# Reading mutations in an antibody against a YozE SAM-like domain

The target is YozE SAM-like domain-containing protein.

Target sequence: MGYTIGYKEVIKLKKTPALSFYEWLVLFRGVDRPIGDLAQDALRDPDFPKHKNFEEIRDHLQAKHASQEALKTLDDSYVYYKLDELL

Starting antibody Fv, each chain numbered sequentially: VH: EVQLVESGGGVVQPGGSLRLSCVASGFTSDKNLINWVRQAPGKGLEWVAFVTYNKDKKYYAESVRGRFTISRDDSKNTVFLQMDSLRPEDTAIYYCAKTELIYYDLFPQLISLHWGQGTLVTVSS VL: QSALTQPASVSGSPGQSITISCTGTTSDIGSFAGLSWYQQHPGKAPKAIIFDADRRPSGISNRFSGSKFGNTASLTISGLQAEDEADYYCAALTTTIFWLFGGGTKVTVL

In silico complex, binder last:
Amino acid sequence: MGYTIGYKEVIKLKKTPALSFYEWLVLFRGVDRPIGDLAQDALRDPDFPKHKNFEEIRDHLQAKHASQEALKTLDDSYVYYKLDELL
Amino acid sequence: EVQLVESGGGVVQPGGSLRLSCVASGFTSDKNLINWVRQAPGKGLEWVAFVTYNKDKKYYAESVRGRFTISRDDSKNTVFLQMDSLRPEDTAIYYCAKTELIYYDLFPQLISLHWGQGTLVTVSS
Amino acid sequence: QSALTQPASVSGSPGQSITISCTGTTSDIGSFAGLSWYQQHPGKAPKAIIFDADRRPSGISNRFSGSKFGNTASLTISGLQAEDEADYYCAALTTTIFWLFGGGTKVTVL
């Protein structure tokens, strides 16, 4: 059976330097929300540009024909990531 | 319940200085930041600056950069806006407003902006 | 200087529905996250009525609804009432995490 660790629980455990957007995103795999689906897709994609800036990541998803819902989720997730990193 | 109370507004001549305070209470999380947002008479809202709670990161609108300084006291309950080299166009009601990232269970979901009541700054001869 | 574009005013009769638009660039208003609407009565501080494009805070009437399509957000007020007469501001959280506001829309109830 699947086990999902909540975002707050993972952040409490991670006291090291800031995460990249990819490293942050994949923490949500298994969450029953669009961000969880996006996280799973990122993990399944061997060509995911893990170390590139957001624009390049977004271009990659468009080139892979990501749905409009996936792109919306990506755009929202990046705002959450940037805000969480700042706070 | 988050509460924000501004103070320190008043009348000052061009070139003068004024220090605004924002006392915040009812924090539910350290994942927040405090903005200053101003509203000139009969005009809309304009973001001015923010400071983050944990990391003390500070950002300024270009219109105030180099003249305004945002800071936080040692208790972290009070945010200040030091306004120097004031100009007539700085005349406005100044609000402090909290940006909060709200989490439910497994992931962040909500971004909200909570407002104080405002304090009036008038820059006039 | 970037600002979101709103109509200066919108009016309606009691019981009608009105819609206020808010438009910006993709970099300014491309995300649902942080996209919000504020009601401001004269002499009062702004009050959140919609956040994250289409969600209502507790205590806000379901007569208020928000949506986003492309780079345009919309606030709809159904069943218009006299107390809805106020100024309405959209706001977006940019990718560098500062707030941009629309110019505001004055709603008049005829």

All structures and binding effects here are model predictions, and experiments might show otherwise.

## Heavy K31I/Y59F/P108V

Problem: Heavy Lys31 forms a salt bridge with target Asp84, heavy Tyr59 contacts target Leu86, and heavy Pro108, in CDR-H3, rests against target Phe28 and Tyr80. What do more hydrophobic replacements do?

Solution: Predicted affinity decreases sharply, and the starting design remains the incumbent. No reliable pose emerges, so the responsible mutation is unknown.

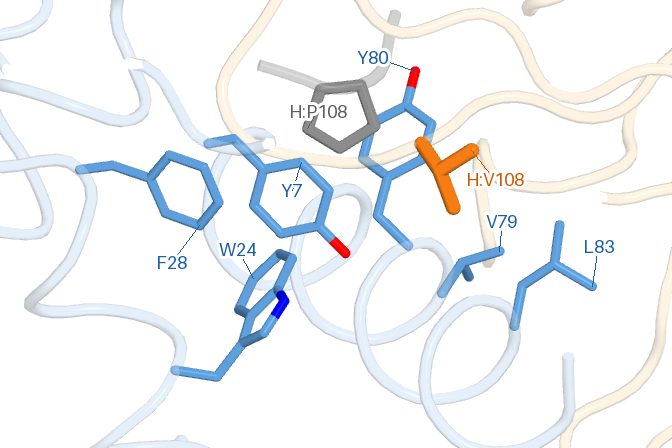
Heavy P108V overlaid on the earlier pose near target Phe28 and Tyr80, with the old side chain gray, the new one orange and target residues blue. Here and below, any dashes link polar atoms that lie close in one sampled model; the description keeps to bonds found in a majority of the models.

## Heavy L33R/P108Y/L110F

Problem: Heavy Leu33 contacts target Leu87, while heavy Pro108 lies against target Tyr80 and heavy Leu110 grazes it. How do larger side chains fare?

Solution: The calculation strongly disfavors them and cannot place the antibody reliably. Crowding, or a charge beside a leucine, may be responsible.

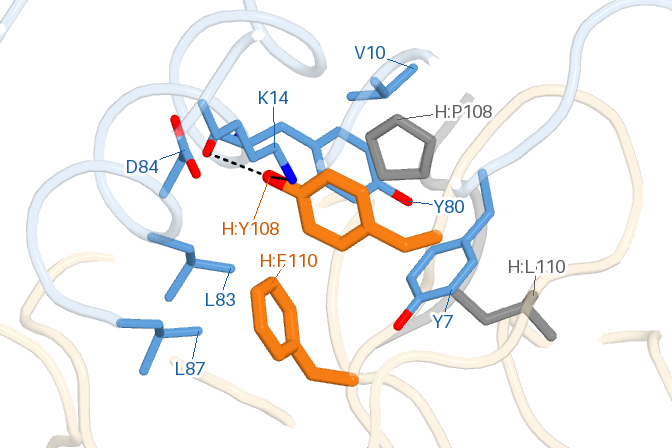
Heavy P108Y/L110F near target Tyr80, Leu83 and Asp84.

## Heavy D30S and light L93M/I97V

Problem: Heavy Asp30 has no stable contact. In CDR-L3, light Leu93 brushes target Val79 and Leu83, and light Ile97 contacts target Lys82, Leu83 and Leu86. What follows from changing all three?

Solution: Predicted binding is reduced. Light Met93 fits closer, but light Val97 only skims target Lys82, and the pose shifts. The shorter valine may leave the hydrophobic helix face underfilled.

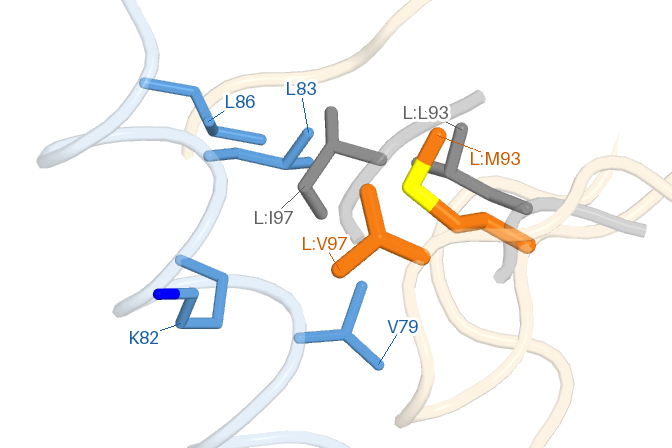
Light L93M/I97V with target Val79, Lys82, Leu83 and Leu86.

## Light T95S

Problem: Light Thr95, in CDR-L3, grazes target Lys82. Does removing its methyl group matter?

Solution: The mutation is predicted to boost binding, and this variant becomes the incumbent. Light Ser95 makes a backbone hydrogen bond with target Lys82, perhaps because an unbranched side chain lets the loop settle closer.

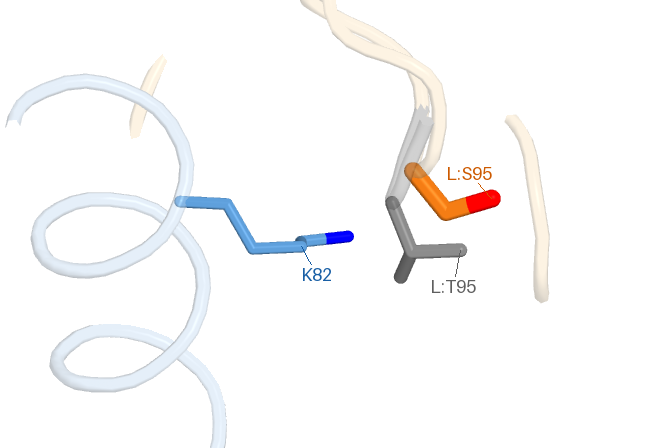
Light T95S beside target Lys82.

## Heavy Y104V and light I29V/T94N

Problem: Heavy Tyr104, light Ile29 and light Thr94 all lack lasting target contacts. What happens when they change?

Solution: Predicted affinity decreases. Light Asn94 brushes target Val79, while heavy Lys31 and Leu101 lose contacts with target Asp84. The mutated residues' own contacts do not explain the result.

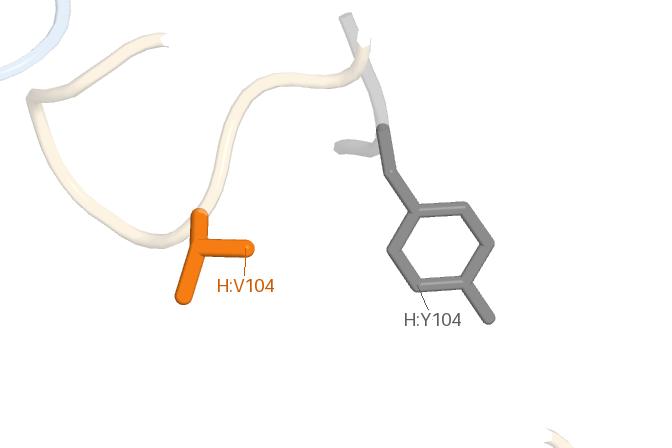
Heavy Y104V, with the old binder overlaid on the new pose and no target residue close enough to draw.

## Heavy L106G/F107L and light A33P

Problem: In CDR-H3, heavy Leu106 skims target Gly6, Phe28 and Val31, and heavy Phe107 contacts target Arg33 and Ile35. Light Ala33 sits against target Val79 and Tyr80. How does reshaping these contacts play out?

Solution: Predicted binding is essentially unchanged, so the incumbent stays. In a shifted pose, heavy Leu107 reaches target Trp24, Phe28 and Tyr80, and heavy Asp105 pairs with target Arg33. Losing the salt bridge from heavy Lys31 to target Asp84 may offset these gains.

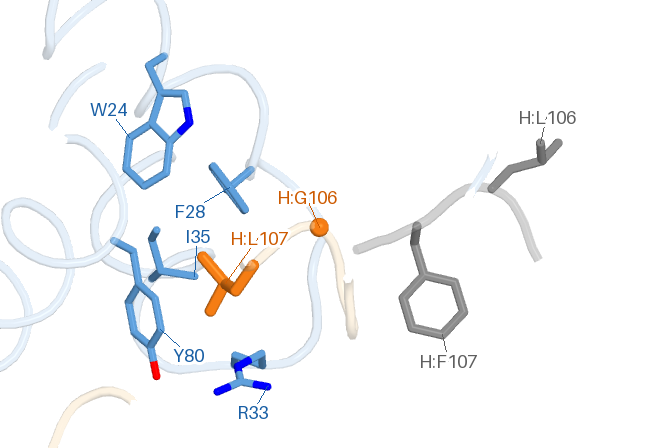
Heavy L106G/F107L near target Trp24, Phe28, Arg33 and Tyr80, with the old binder overlaid on the new pose.

## Heavy K31R/N54G/L110I

Problem: Heavy Lys31 pairs with target Asp84, heavy Asn54 hydrogen-bonds to the backbone of target Leu87, and heavy Leu110 now contacts target Leu83. What is the net effect of replacing them?

Solution: Predicted affinity holds about level, leaving the incumbent in place. Heavy Arg31 preserves the salt bridge and reaches target Ile11, possibly compensating for the hydrogen bond that heavy Gly54 lacks and the looser contact of heavy Ile110.

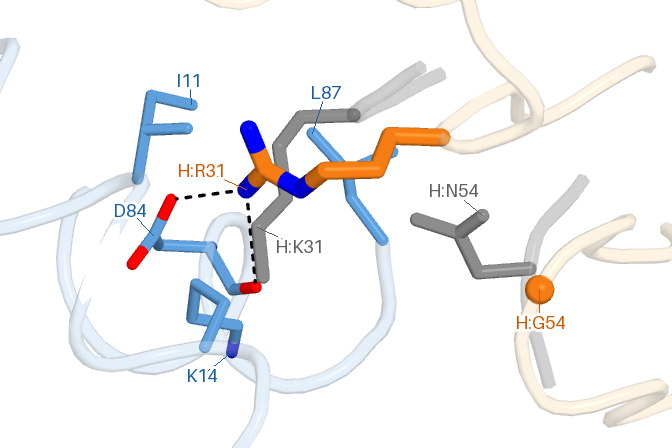
Heavy K31R/N54G near target Ile11, Asp84 and Leu87, with the old binder overlaid on the new pose.

## Heavy N32D and light G30E/I97Y

Problem: Heavy Asn32 grazes target Leu87, light Gly30 has no stable partner, and light Ile97 contacts target Lys82. What do two acids and an aromatic ring bring?

Solution: The variant is disfavored by the calculation. Light Tyr97 hydrogen-bonds to target Lys82 and Glu85, but the pose moves and heavy Lys31 loses target Asp84. Light Glu30 also approaches target Asp75, which could repel it.

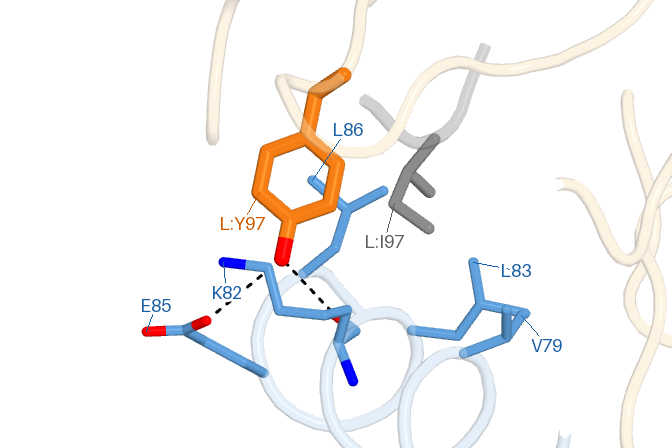
Light I97Y among target Lys82, Glu85 and Leu86.

## Heavy N54G

Problem: Heavy Asn54, in CDR-H2, hydrogen-bonds to the backbone of target Leu87. What does glycine do here on its own?

Solution: It is predicted to diminish binding greatly, and no dependable pose remains. The hydrogen bond may help anchor the target's C-terminus. Since the same mutation was tolerated alongside heavy K31R/L110I, its cost depends on context.

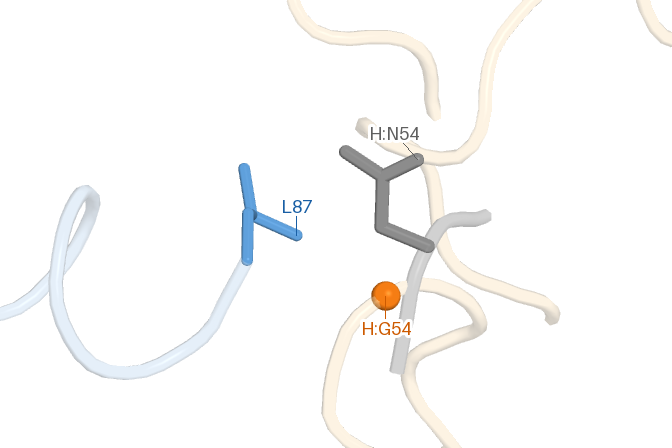
Heavy N54G beside target Leu87.

## Heavy N54Y/K55V/Q109N

Problem: Heavy Asn54 and Lys55 hydrogen-bond to the backbone of target Leu87 and Glu85, respectively, and heavy Gln109 brushes target Tyr80. How does replacing this polar trio turn out?

Solution: Predicted binding is greatly reduced, with no trustworthy pose. Disturbing both CDR-H2 hydrogen bonds at once is a plausible cause.

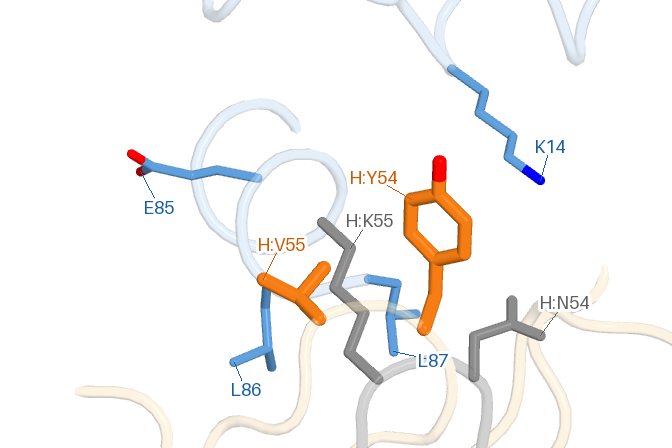
Heavy N54Y/K55V near target Glu85, Leu86 and Leu87.

## Heavy N32R/L110T and light I97N

Problem: Heavy Asn32 skims target Leu87, heavy Leu110 contacts target Leu83, and light Ile97 lies along target Lys82. What comes of making these sites more polar?

Solution: Predicted affinity falls steeply, and the pose is uncertain. Polar groups may be poorly suited to covering this leucine-rich end of the helix.

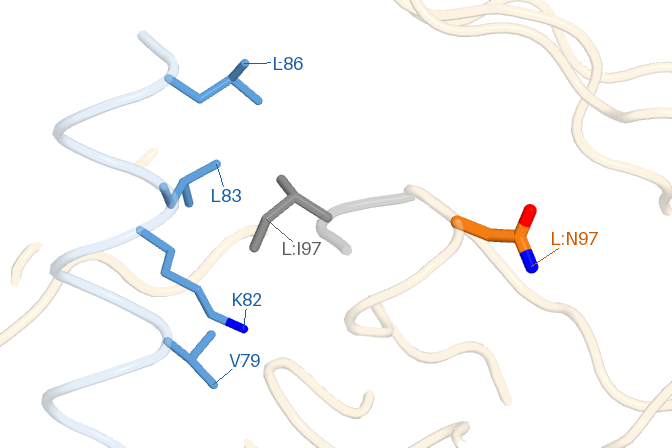
Light I97N overlaid on the earlier pose near target Lys82, Leu83 and Leu86.

## Heavy Y104V/F107L and light I97L

Problem: Heavy Tyr104 has no lasting contact, heavy Phe107 meets target Arg33 and Ile35, and light Ile97 meets target Lys82. How do these aliphatic replacements compare?

Solution: Predicted binding is improved, and all three mutations enter the incumbent. Heavy Leu107 keeps both partners and adds target Trp24, Phe28 and Tyr80, while light Leu97 retains target Lys82. Heavy Asp105 gains a salt bridge to target Arg33 as heavy Lys31 loses its own. Leucine may fit this aromatic pocket better than a rigid ring, though no variant isolates it.

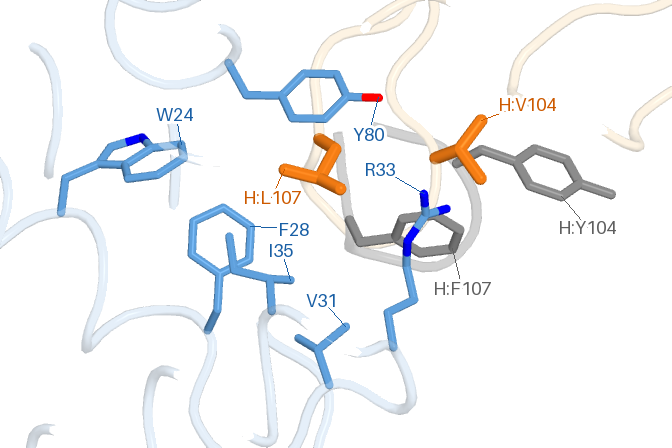
Heavy Y104V/F107L with target Trp24, Phe28, Arg33, Ile35 and Tyr80.

## Heavy K55R/Y59L/L106G

Problem: Heavy Lys55 hydrogen-bonds to the backbone of target Glu85, heavy Tyr59 contacts target Leu86, and heavy Leu106 now contacts target Val10 and Phe28. What results from exchanging them?

Solution: The calculation favors the variant, which becomes the incumbent. Heavy Arg55 has no stable partner, heavy Leu59 only grazes target Leu86, and heavy Gly106 skims target Tyr7 and Phe28. These sparser contacts do not explain the gain, although glycine might ease strain in the loop.

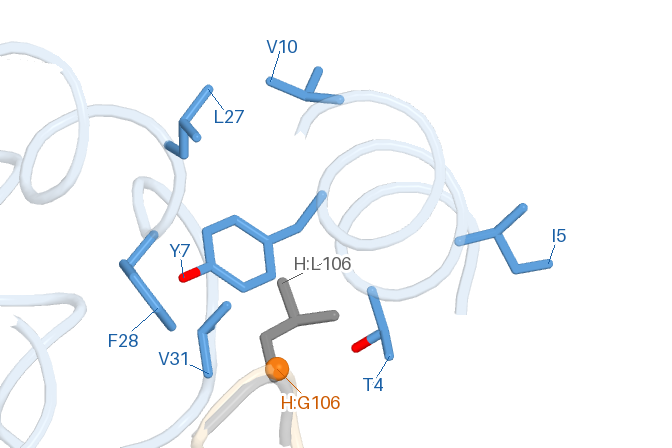
Heavy L106G near target Tyr7, Val10 and Phe28.

## Heavy L33I/Y103T and light D52E

Problem: Heavy Leu33 contacts target Leu87, heavy Tyr103 hydrogen-bonds to target Asp84, and light Asp52, in CDR-L2, pairs with target Arg33. What happens as these side chains change shape?

Solution: Predicted affinity decreases greatly. Heavy Ile33 keeps its contact, but heavy Thr103 loses the hydrogen bond and light Glu52 turns to target Tyr80. In the shifted pose heavy Asp105 also releases target Arg33, so the loss of both salt bridges to that arginine probably contributes.

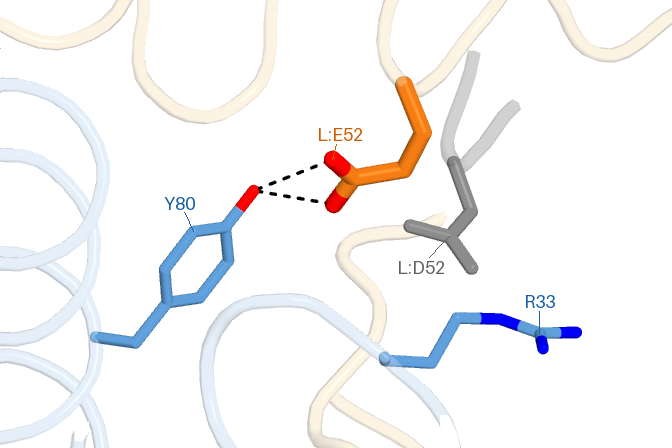
Light D52E with target Arg33 and Tyr80.

## Light A33P

Problem: Light Ala33, in CDR-L1, rests against target Val79 and Tyr80. What does proline alone do?

Solution: Predicted binding is about the same, and alanine stays. Proline touches the same residues, suggesting that either compact nonpolar side chain suits this spot.

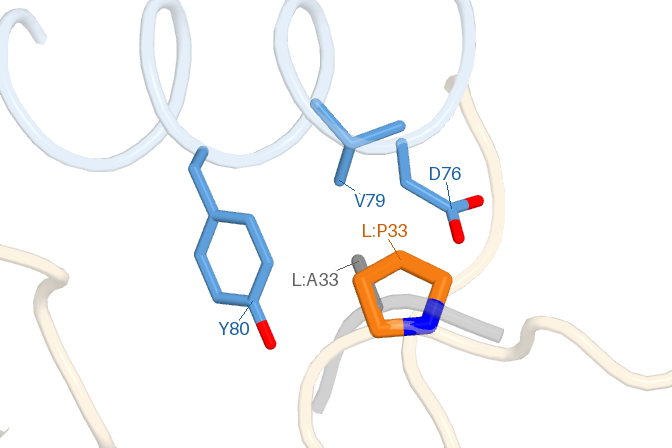
Light A33P near target Asp76, Val79 and Tyr80.

## Heavy R55K

Problem: Heavy Arg55 has no stable target contact. What does restoring lysine do?

Solution: Predicted binding is effectively unchanged, and arginine stays, although lysine recovers the hydrogen bond to the backbone of target Glu85. That bond apparently adds little here, so the earlier gain more likely came from heavy Y59L, L106G or both.

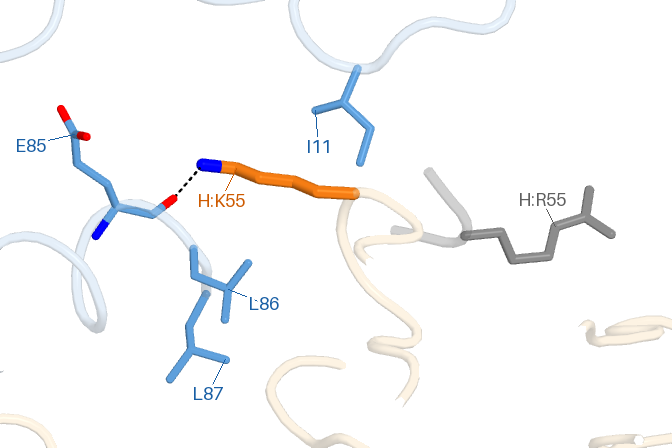
Heavy R55K near target Glu85 and Leu86, with the old binder overlaid on the new pose.

## Heavy Y103F/G106H/L107F

Problem: Heavy Tyr103 hydrogen-bonds to target Asp84, heavy Gly106 brushes target Tyr7 and Phe28, and heavy Leu107 occupies the aromatic pocket. How do these three ring-bearing replacements fare?

Solution: They are strongly disfavored by the calculation. Heavy Phe103 lacks the hydroxyl that bonded to target Asp84, heavy His106 makes only glancing contacts, and heavy Phe107 misses target Trp24 and Tyr80. The pose shifts, possibly because the bulkier loop seats poorly.

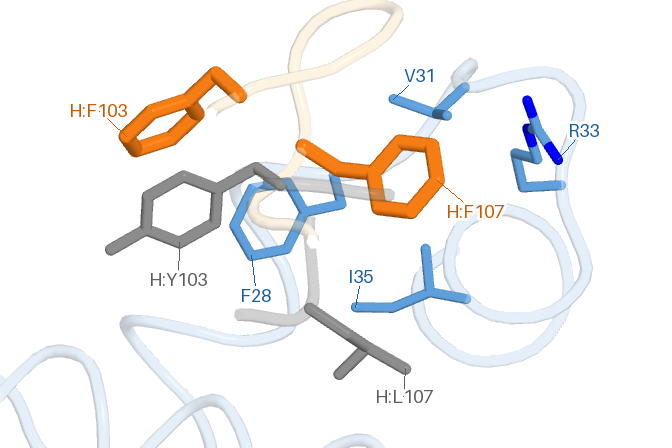
Heavy Y103F/L107F near target Phe28, Val31, Arg33 and Ile35, with the old binder overlaid on the new pose.

## Heavy Y103M/L107F/L110P

Problem: Heavy Tyr103 bonds to target Asp84, heavy Leu107 sits among target Trp24, Phe28 and Tyr80, and heavy Leu110 contacts target Leu83. What does this nonpolar combination do?

Solution: It is predicted to diminish binding. Heavy Phe107 keeps leucine's partners and heavy Pro110 adds target Tyr80. However, heavy Met103 makes no stable contact and heavy Asp105 loses its salt bridge to target Arg33, so missing polar bonds are the likelier cause.

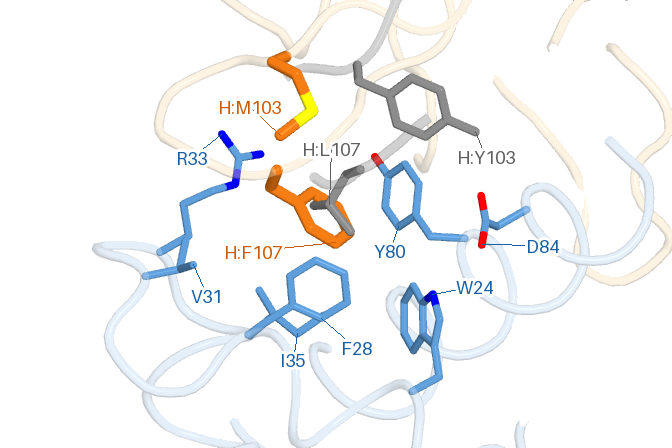
Heavy Y103M/L107F with target Trp24, Phe28, Arg33, Tyr80 and Asp84.

## The final design and the target's preferences

The best design carries heavy K55R/Y59L/Y104V/L106G/F107L and light T95S/I97L. Its predicted binding is greatly improved over the start, with a confidently modelled interface.

Final sequence: VH: EVQLVESGGGVVQPGGSLRLSCVASGFTSDKNLINWVRQAPGKGLEWVAFVTYNRDKKLYAESVRGRFTISRDDSKNTVFLQMDSLRPEDTAIYYCAKTELIYVDGLPQLISLHWGQGTLVTVSS VL: QSALTQPASVSGSPGQSITISCTGTTSDIGSFAGLSWYQQHPGKAPKAIIFDADRRPSGISNRFSGSKFGNTASLTISGLQAEDEADYYCAALTSTLFWLFGGGTKVTVL

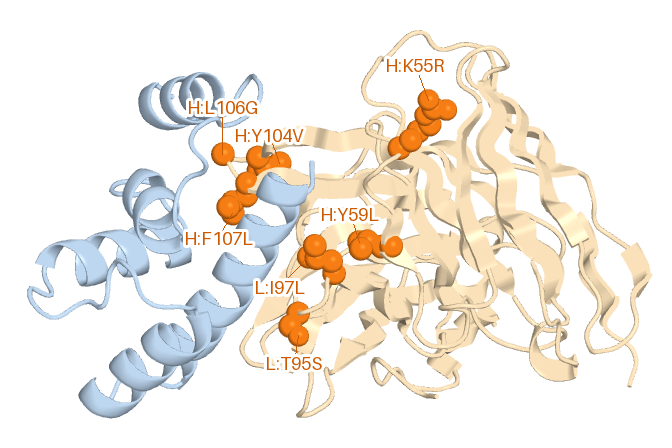
The final complex, with the target pale blue, the binder pale orange and side chains that differ from the start as orange spheres.

The predictions favor nonpolar cover for two target surfaces. The pocket around target Trp24, Phe28, Ile35 and Tyr80 takes heavy Leu107, with Pro108 alongside. The stretch from target Val79 to Leu87 is covered by heavy Leu33, Phe50, Leu101 and Leu110 and light Leu93 and Leu97, with alanine or proline at light 33.

Around these surfaces, the predictions favor well-placed polar partners: heavy Asp105 and light Asp52 for target Arg33, the hydroxyl of heavy Tyr103 for target Asp84, and light Ser95 for a backbone hydrogen bond with target Lys82. Only the serine's benefit is isolated by a single mutation.

They argue against removing heavy Asn54 on its own and, more tentatively because the mutations came in groups, against replacing heavy Tyr103 or Pro108 or putting polar residues over the target's leucines. Extra contacts alone do not ensure better predicted binding, especially when the pose shifts and existing bonds are lost.